How a nanobody against a P. azotifigens monooxygenase changed, swap by swap

The target here is an antibiotic biosynthesis monooxygenase from Paraburkholderia azotifigens, and the sequence below may be only one domain of it. The binder is a nanobody. All the structures and binding outcomes here were computed, and none of them was measured in a lab.

Target sequence: MYSSAFIFKAGLYDEEFHRLDQSIADIARAIPGYLRKESWENADSGLIQNIYYWESEEALLQLISHPAHLEAKSKQTRWLDGYRVVIAKVVRQYGDDRLVA
Starting nanobody: QVQLQESGGGLVEAGGSLRLSCLGSGLTFSRWVMGWFRQAPGKEREFVASISSSGRSTNYADSVKGRFTISRDNAKNTVYLQMSSLKPEDTAVYYCAGRDGNRGQVWGQGTQVTVSS

Residues are numbered straight along each chain as shown, so the nanobody numbers won't match the usual antibody schemes.

In the starting model, all three CDR loops and part of the framework touched the target. In CDR1, the side chain of R31 hydrogen-bonded to the backbone of target A43 and D44, and V33 sat against target G11, L12 and D81. In the framework, F37 covered target L12, Y13 and D14, while E44 formed a salt bridge with target R19 despite having a like charge, target E15, close by. N59 in CDR2 hydrogen-bonded to the backbone of target T77. CDR3 supplied the rest: R99 lay on target A10 and Y13 and bonded to the backbone of G11, N102 used its own backbone to bond target E41 and rested on I48, and Q105 nestled against L12 and Y13 with a hydrogen bond to the Y13 backbone. The target surface is therefore mixed, with greasy spots such as L12 and I48 lying among acids such as E41, D44 and D81.

Step 1 was S50→Y, in CDR2. Computed binding stayed about level, so the starting design remained the current lead. S50 had only grazed target L12. Y50 lay against L12 and D81 and hydrogen-bonded to D81, and framework F47 picked up contacts with target D14 and R78. That looks like a richer interface, and the contacts don't explain why it brought no predicted gain.

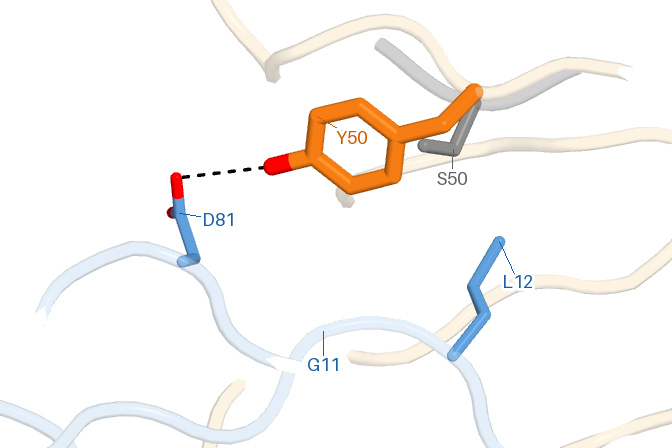
S50→Y with the old side chain in gray, the new one in orange, and target G11, L12 and D81 in blue. The close-ups each come from a single predicted structure, whose polar contacts are dashed; the text follows the consensus of the predictions, so the two can differ.

Step 2 was N102→R, in the middle of CDR3. Again the prediction hardly moved, and the lead was unchanged. R102 made a salt bridge with target E41 and lay along A43 and I48, where N102 had made a backbone hydrogen bond to E41 and touched I48. Elsewhere, binder E44 lost its salt bridge with target R19, and R31 came near the like-charged K9. One plausible reading is that the new charge pair was offset by those changes.

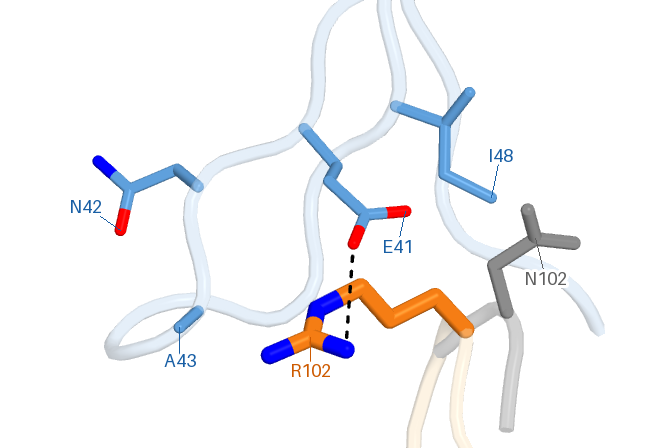
N102→R beside target E41, N42, A43 and I48.

Step 3 was Q105→S, toward the end of CDR3. This variant is expected to be a weaker binder, so it was not kept. Q105 had been resting on target L12 and Y13 while its side chain bonded to the Y13 backbone. The model gave no trustworthy placement for S105, so its contacts can't be read. Serine is shorter than glutamine, and it probably could not cover the same ground.

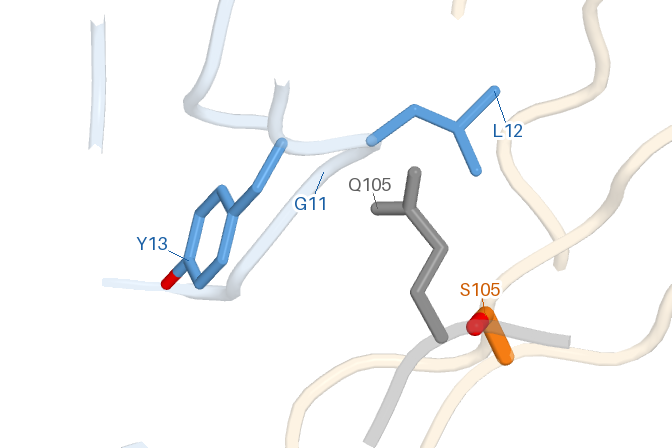
Q105→S beside target G11, L12 and Y13.

Step 4 paired two CDR1 swaps, R31→N and G35→E. Computed binding fell a long way, and the current lead stood. R31 had been holding the backbone of target A43 and D44 through its side chain, while G35 merely grazed L12. Neither new residue could be placed reliably. Asparagine is shorter than arginine and carries no charge, which may have cost the grip on that stretch, but glutamate at 35 could equally be to blame. The pair can't be separated.

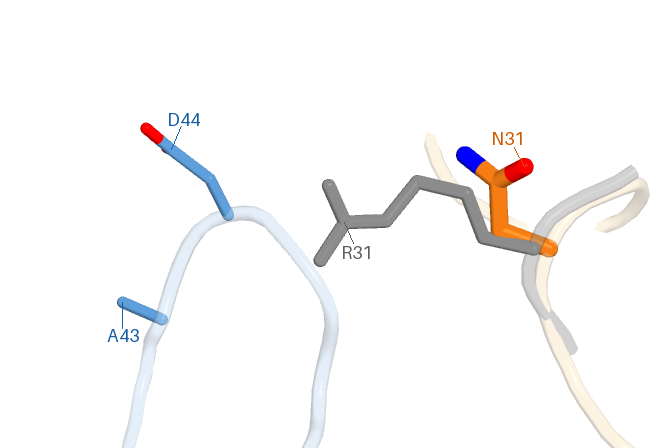
R31→N, with the variant laid onto the earlier design's pose, near target A43 and D44.

Step 5 combined S52→Y in CDR2 with R99→P in CDR3. The pair was predicted to bind less well than the lead and was dropped. S52 had made only light contact with target D81, whereas R99 had covered A10 and Y13 and bonded to the G11 backbone. The new side chains had no dependable position in the model. Proline has no polar side chain to replace arginine's hydrogen bond, so R99→P is a reasonable suspect, though S52→Y was never tested alone.

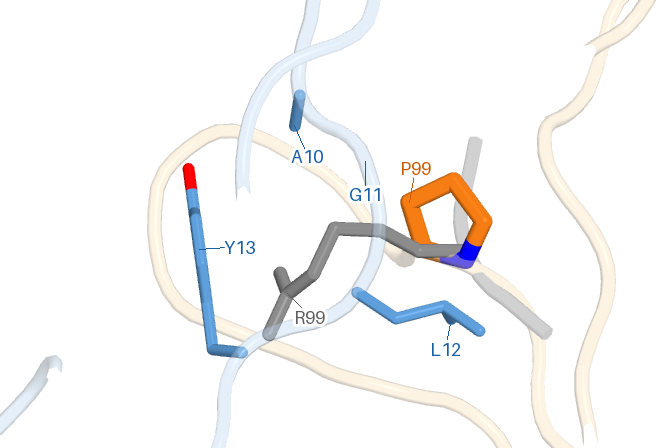
R99→P beside target A10, G11, L12 and Y13.

Step 6 put G35→T in CDR1 together with R103→L in CDR3. A large drop in computed binding followed, and the lead stayed put. On paper little was at stake, since G35 only skimmed target L12 and R103 had no steady partner. The variant's pose was too uncertain to show what changed. Both pairs containing a G35 swap had now scored far below the lead, which hints that a side chain at 35 is poorly tolerated, but each pair had a second swap that could be responsible.

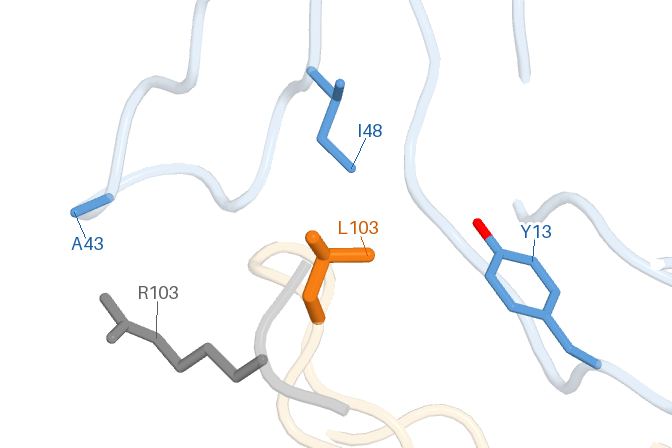
R103→L, with the variant laid onto the earlier design's pose, near target Y13, A43 and I48.

Step 7 went back to CDR2 with S50→R. This time computed binding went up, and the R50 design became the current lead. R50 formed a salt bridge with target D81, bonded through its side chain to the backbone of T77, R78 and L80, and lay over G11 and L12. Binder R45 also paired with target E15, and F47 reached R78, while N59 gave up its bond to the T77 backbone. Y50 had touched D81 too, but without a charge, so the likeliest reason for the gain is arginine's positive charge facing an acid.

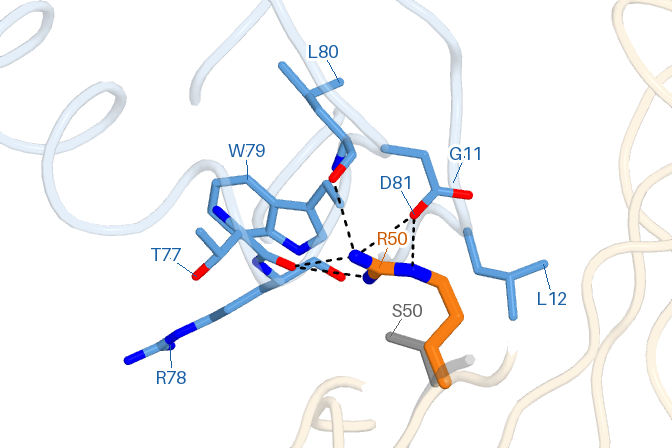
S50→R among target G11, L12, T77, R78, W79, L80 and D81.

Step 8 changed two positions in that lead, R50→S and N102→Q. The outcome was a predicted loss, and R50 stayed. With serine back at 50, the D81 salt bridge and the backbone bonds disappeared, leaving a faint touch on L12. In the lead, N102 had bonded to target E41 and sat on I48; Q102 kept only I48. The whole pose also shifted, and F37 came off Y13. Losing the arginine's charge probably mattered, but the glutamine may have contributed.

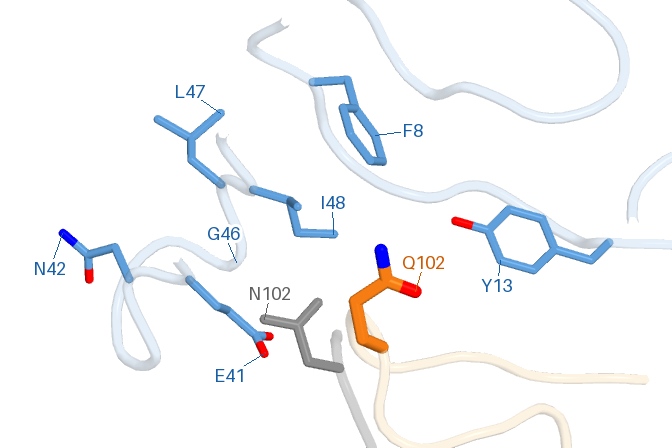
N102→Q near target F8, Y13, E41, N42, G46, L47 and I48.

Step 9 joined N59→L in CDR2 with N102→R in CDR3. Computed binding went down, so the lead was kept. Position 59 changed little, from light touches on target T77 and D81 to a light touch on T77 alone. At 102, the bond to E41 and the contact with I48 gave way to glancing contact with E41 and A43. On the starting design R102 had found a salt bridge with E41, but it didn't here, which may be why the pair fell behind.

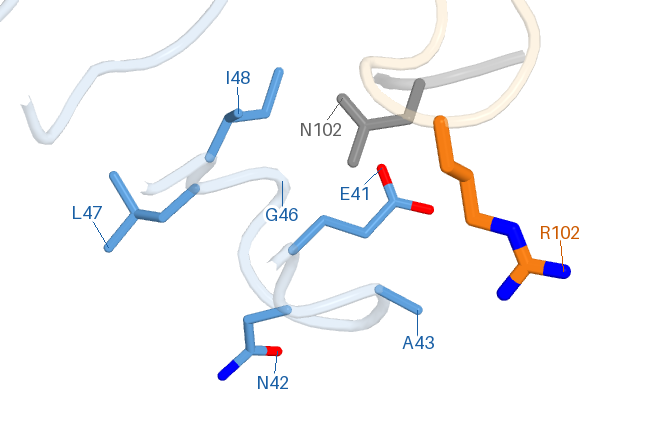
N102→R in the R50 design, near target E41, N42, A43, G46, L47 and I48.

Step 10 introduced two tyrosines into CDR3, A97→Y and N102→Y. The result is expected to be a much weaker binder, and the lead did not change. A97 had sat snugly on target L12, and N102 had its E41 bond and its place on I48. Neither tyrosine was positioned with any confidence. Tyrosine is far bulkier than alanine or asparagine, so crowding is a fair guess, with no way to say which of the two did the harm.

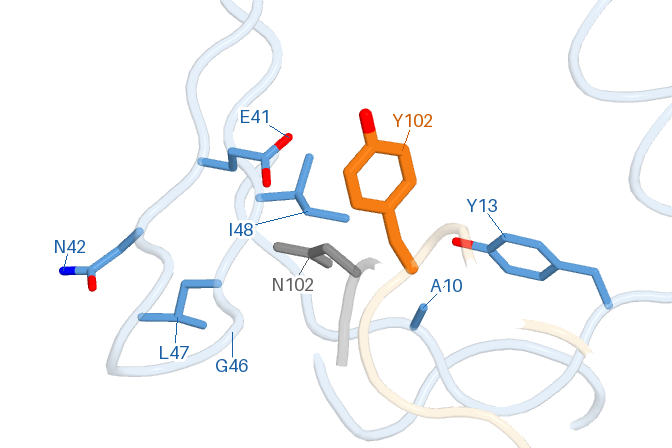
N102→Y, with the variant laid onto the earlier design's pose, near target A10, Y13, E41, N42, G46, L47 and I48.

Step 11 changed two neighbors in CDR3, D100→Y and G101→L. Computed binding rose, and both swaps were carried forward in the new current lead. Neither old residue had a steady contact. L101 now lay on target E41, A43 and G46, while Y100 just brushed A43. Nearby, N102 bonded to target Y13 and R103 formed a salt bridge with E41. Some contacts were lost, including R45 with E15, F47 with R78 and A97 with L12. Leucine offers a greasy surface that glycine lacks, which probably helped, though this step alone can't divide the credit.

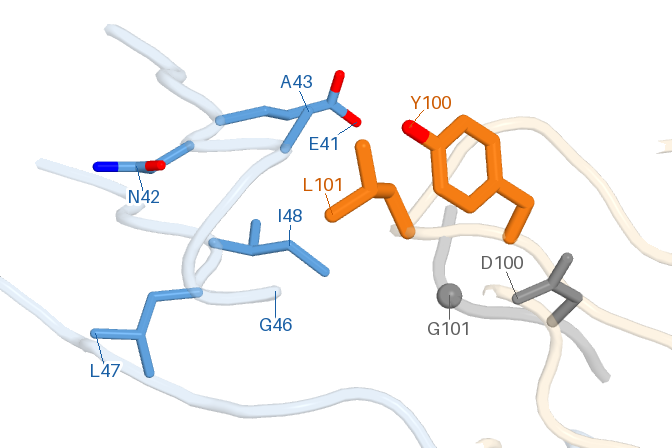
D100→Y and G101→L beside target E41, N42, A43, G46, L47 and I48.

Step 12 was N102→G, on its own. Predicted binding dropped sharply, and N102 was retained. The asparagine had been bonding to target Y13 and resting on I48, and G102 did no more than touch E41. The neighboring L101 also lost its hold on E41, A43 and G46, even as framework residues E44 and F47 gained contacts with the target. Glycine has no side chain to replace asparagine's, and that is the simplest explanation.

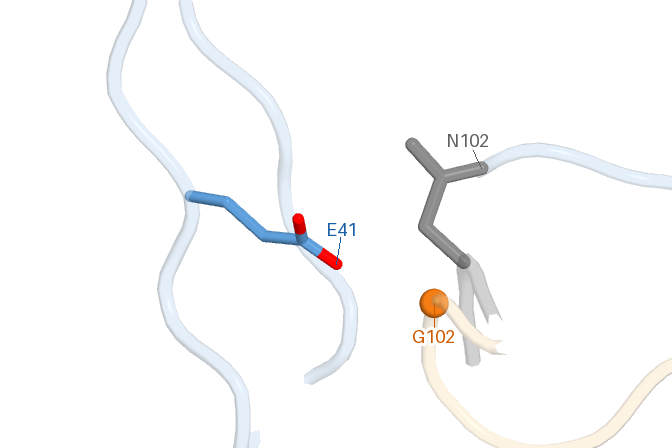
N102→G beside target E41, with the old binder laid onto the new pose.

Step 13 was N59→L, this time without a partner. The prediction was about even with the lead, which was left as it was. N59 had only a slight touch on target T77, and L59 had much the same on T77 and R78. With so little contact before or after, a flat result makes sense.

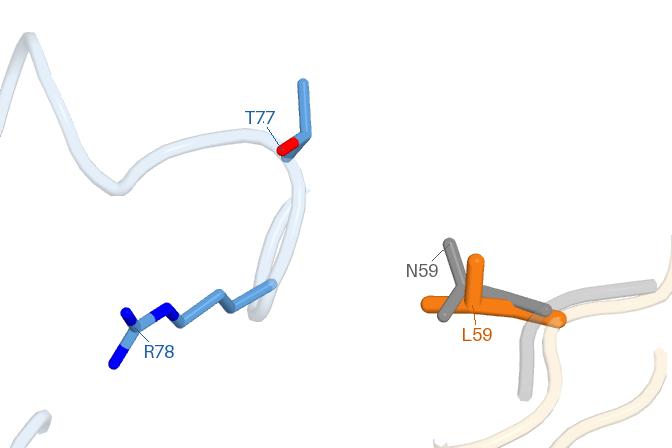
N59→L near target T77 and R78.

Step 14 was S54→G, in CDR2. Computed binding was essentially unchanged, and S54 stayed. Neither residue had a steady contact with the target, so there was little to gain or lose.

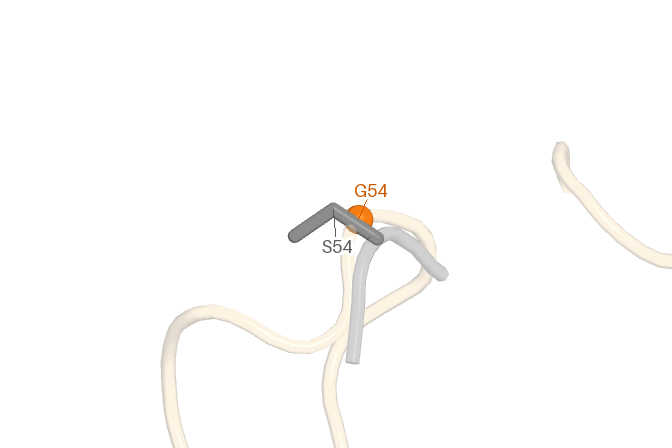
S54→G, with no target residue close enough to be drawn.

Step 15 took two CDR3 positions together, L101→D and R103→K. Computed binding fell heavily, and the lead held. L101 had been lying on target E41, A43 and G46, but D101 only skimmed A43, D44 and G46. R103 had a salt bridge with E41, and K103 found no steady contact although it is also positively charged. N102 lost its bond to Y13 as well. An aspartate near target D44 puts like charges together, a likely part of the problem, but the lysine's share is unknown.

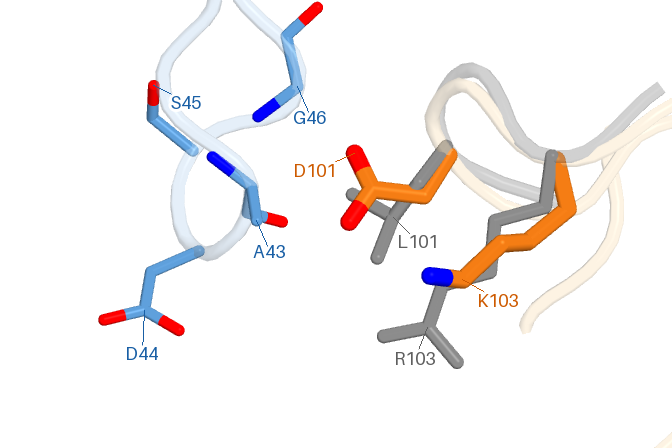
L101→D and R103→K near target A43, D44, S45 and G46, with the old binder laid onto the new pose.

Step 16 was L101→G, leaving Y100 in place. The variant was predicted to bind less well than the lead, so L101 remained. G101 made only faint contact with target A10, E41, G46 and I48. Y100 partly stepped in, with its side chain bonding to the backbone of A43 and D44 and resting on G46, but N102 lost its bond to Y13. This isolates the leucine: with Y100 present, it still appears to add something, most likely through its greasy bulk.

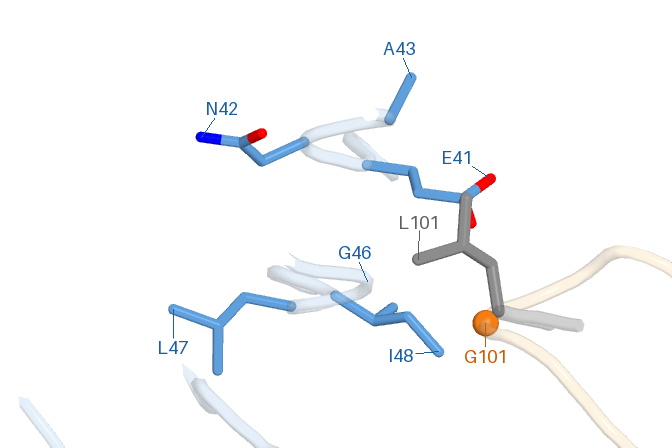
L101→G beside target E41, N42, A43, G46, L47 and I48.

Step 17 was R56→G, in CDR2. No real change was predicted, and R56 stayed. Arginine had no steady target contact at this position and neither did glycine, so its charge was evidently not being used in the modelled interface.

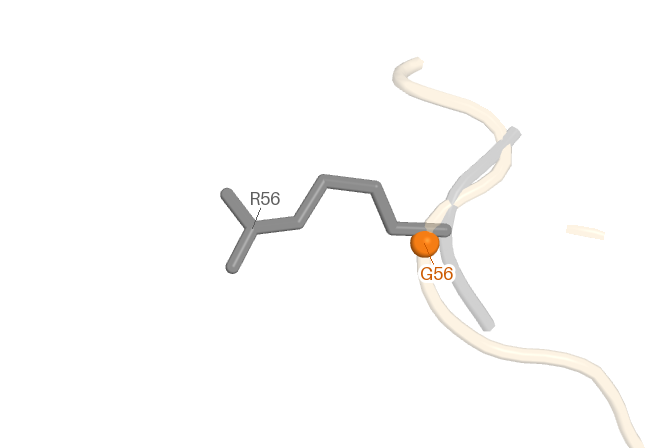
R56→G, with no target residue close enough to be drawn.

Step 18 paired W32→Y in CDR1 with S54→G in CDR2. The pair came out roughly level with the lead, which was not replaced. None of the residues involved, old or new, had a steady contact with the target. Away from the swaps, R99 gained contact with target A10 and N102 lost its bond to Y13, so small rearrangements like these need not shift the prediction.

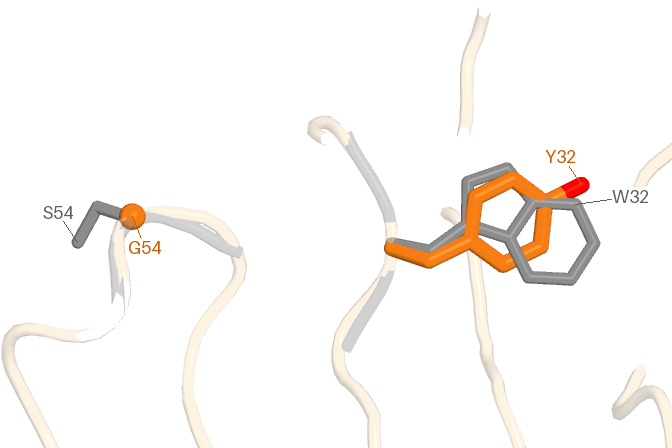
W32→Y and S54→G, with no target residue close enough to be drawn.

The best design overall was therefore the one from step 11, which carries S50→R, D100→Y and G101→L. Its computed binding is far better than the starting design's, though the model is only moderately confident in the interface.

Best design: QVQLQESGGGLVEAGGSLRLSCLGSGLTFSRWVMGWFRQAPGKEREFVARISSSGRSTNYADSVKGRFTISRDNAKNTVYLQMSSLKPEDTAVYYCAGRYLNRGQVWGQGTQVTVSS

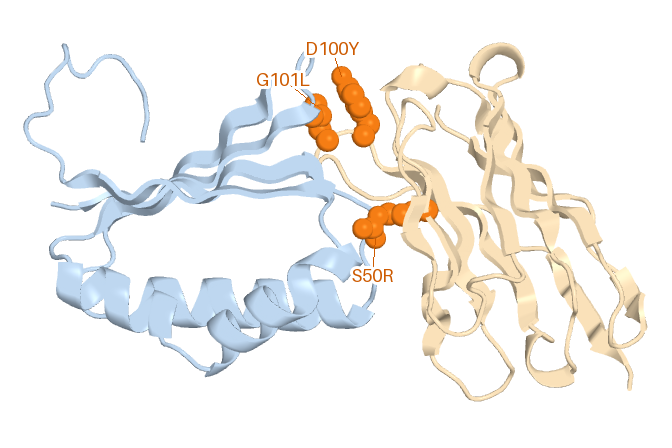
The whole complex, target in pale blue and binder in pale orange, with the side chains that differ from the start as orange spheres.

So what does this target want from a binder? The clearest lesson is at position 50, where the predictions favor a long, positively charged side chain that can pair with target D81 and reach the backbone around T77 and R78. Tyrosine there came out level with serine, so size and one hydrogen bond were not enough.

At 101 they favor a greasy side chain against target E41, A43 and G46. Glycine was worse on its own, and aspartate was much worse alongside R103→K. What Y100 adds was never isolated. N102 is best left alone: glycine was sharply worse by itself, arginine gained nothing on the starting design, and glutamine, arginine and tyrosine all lost ground in later pairs. Q105 also looks worth keeping, since its side chain reaches the Y13 backbone and a shorter serine was predicted to be worse.

Other positions deserve care with less certainty. R31 (near target A43 and D44), R99 (on Y13) and R103 (paired with E41) all make sensible contacts in the best model, but they were only swapped alongside other residues. The same caveat covers G35, where keeping glycine is the cautious choice. V33, F37 and E44 touch the target too, but were never varied.

Positions 54, 56 and 59 gave flat results when changed alone in a lead that already had R50, so they look like places to adjust other properties at little predicted cost. W32 may belong with them, though it was only tried with S54→G. Overall, the predictions favor positive charge facing the target's acids, greasy contact by A43 and G46, and an intact N102. They count against extra negative charge near D44 and against trimming side chains that already hold the surface.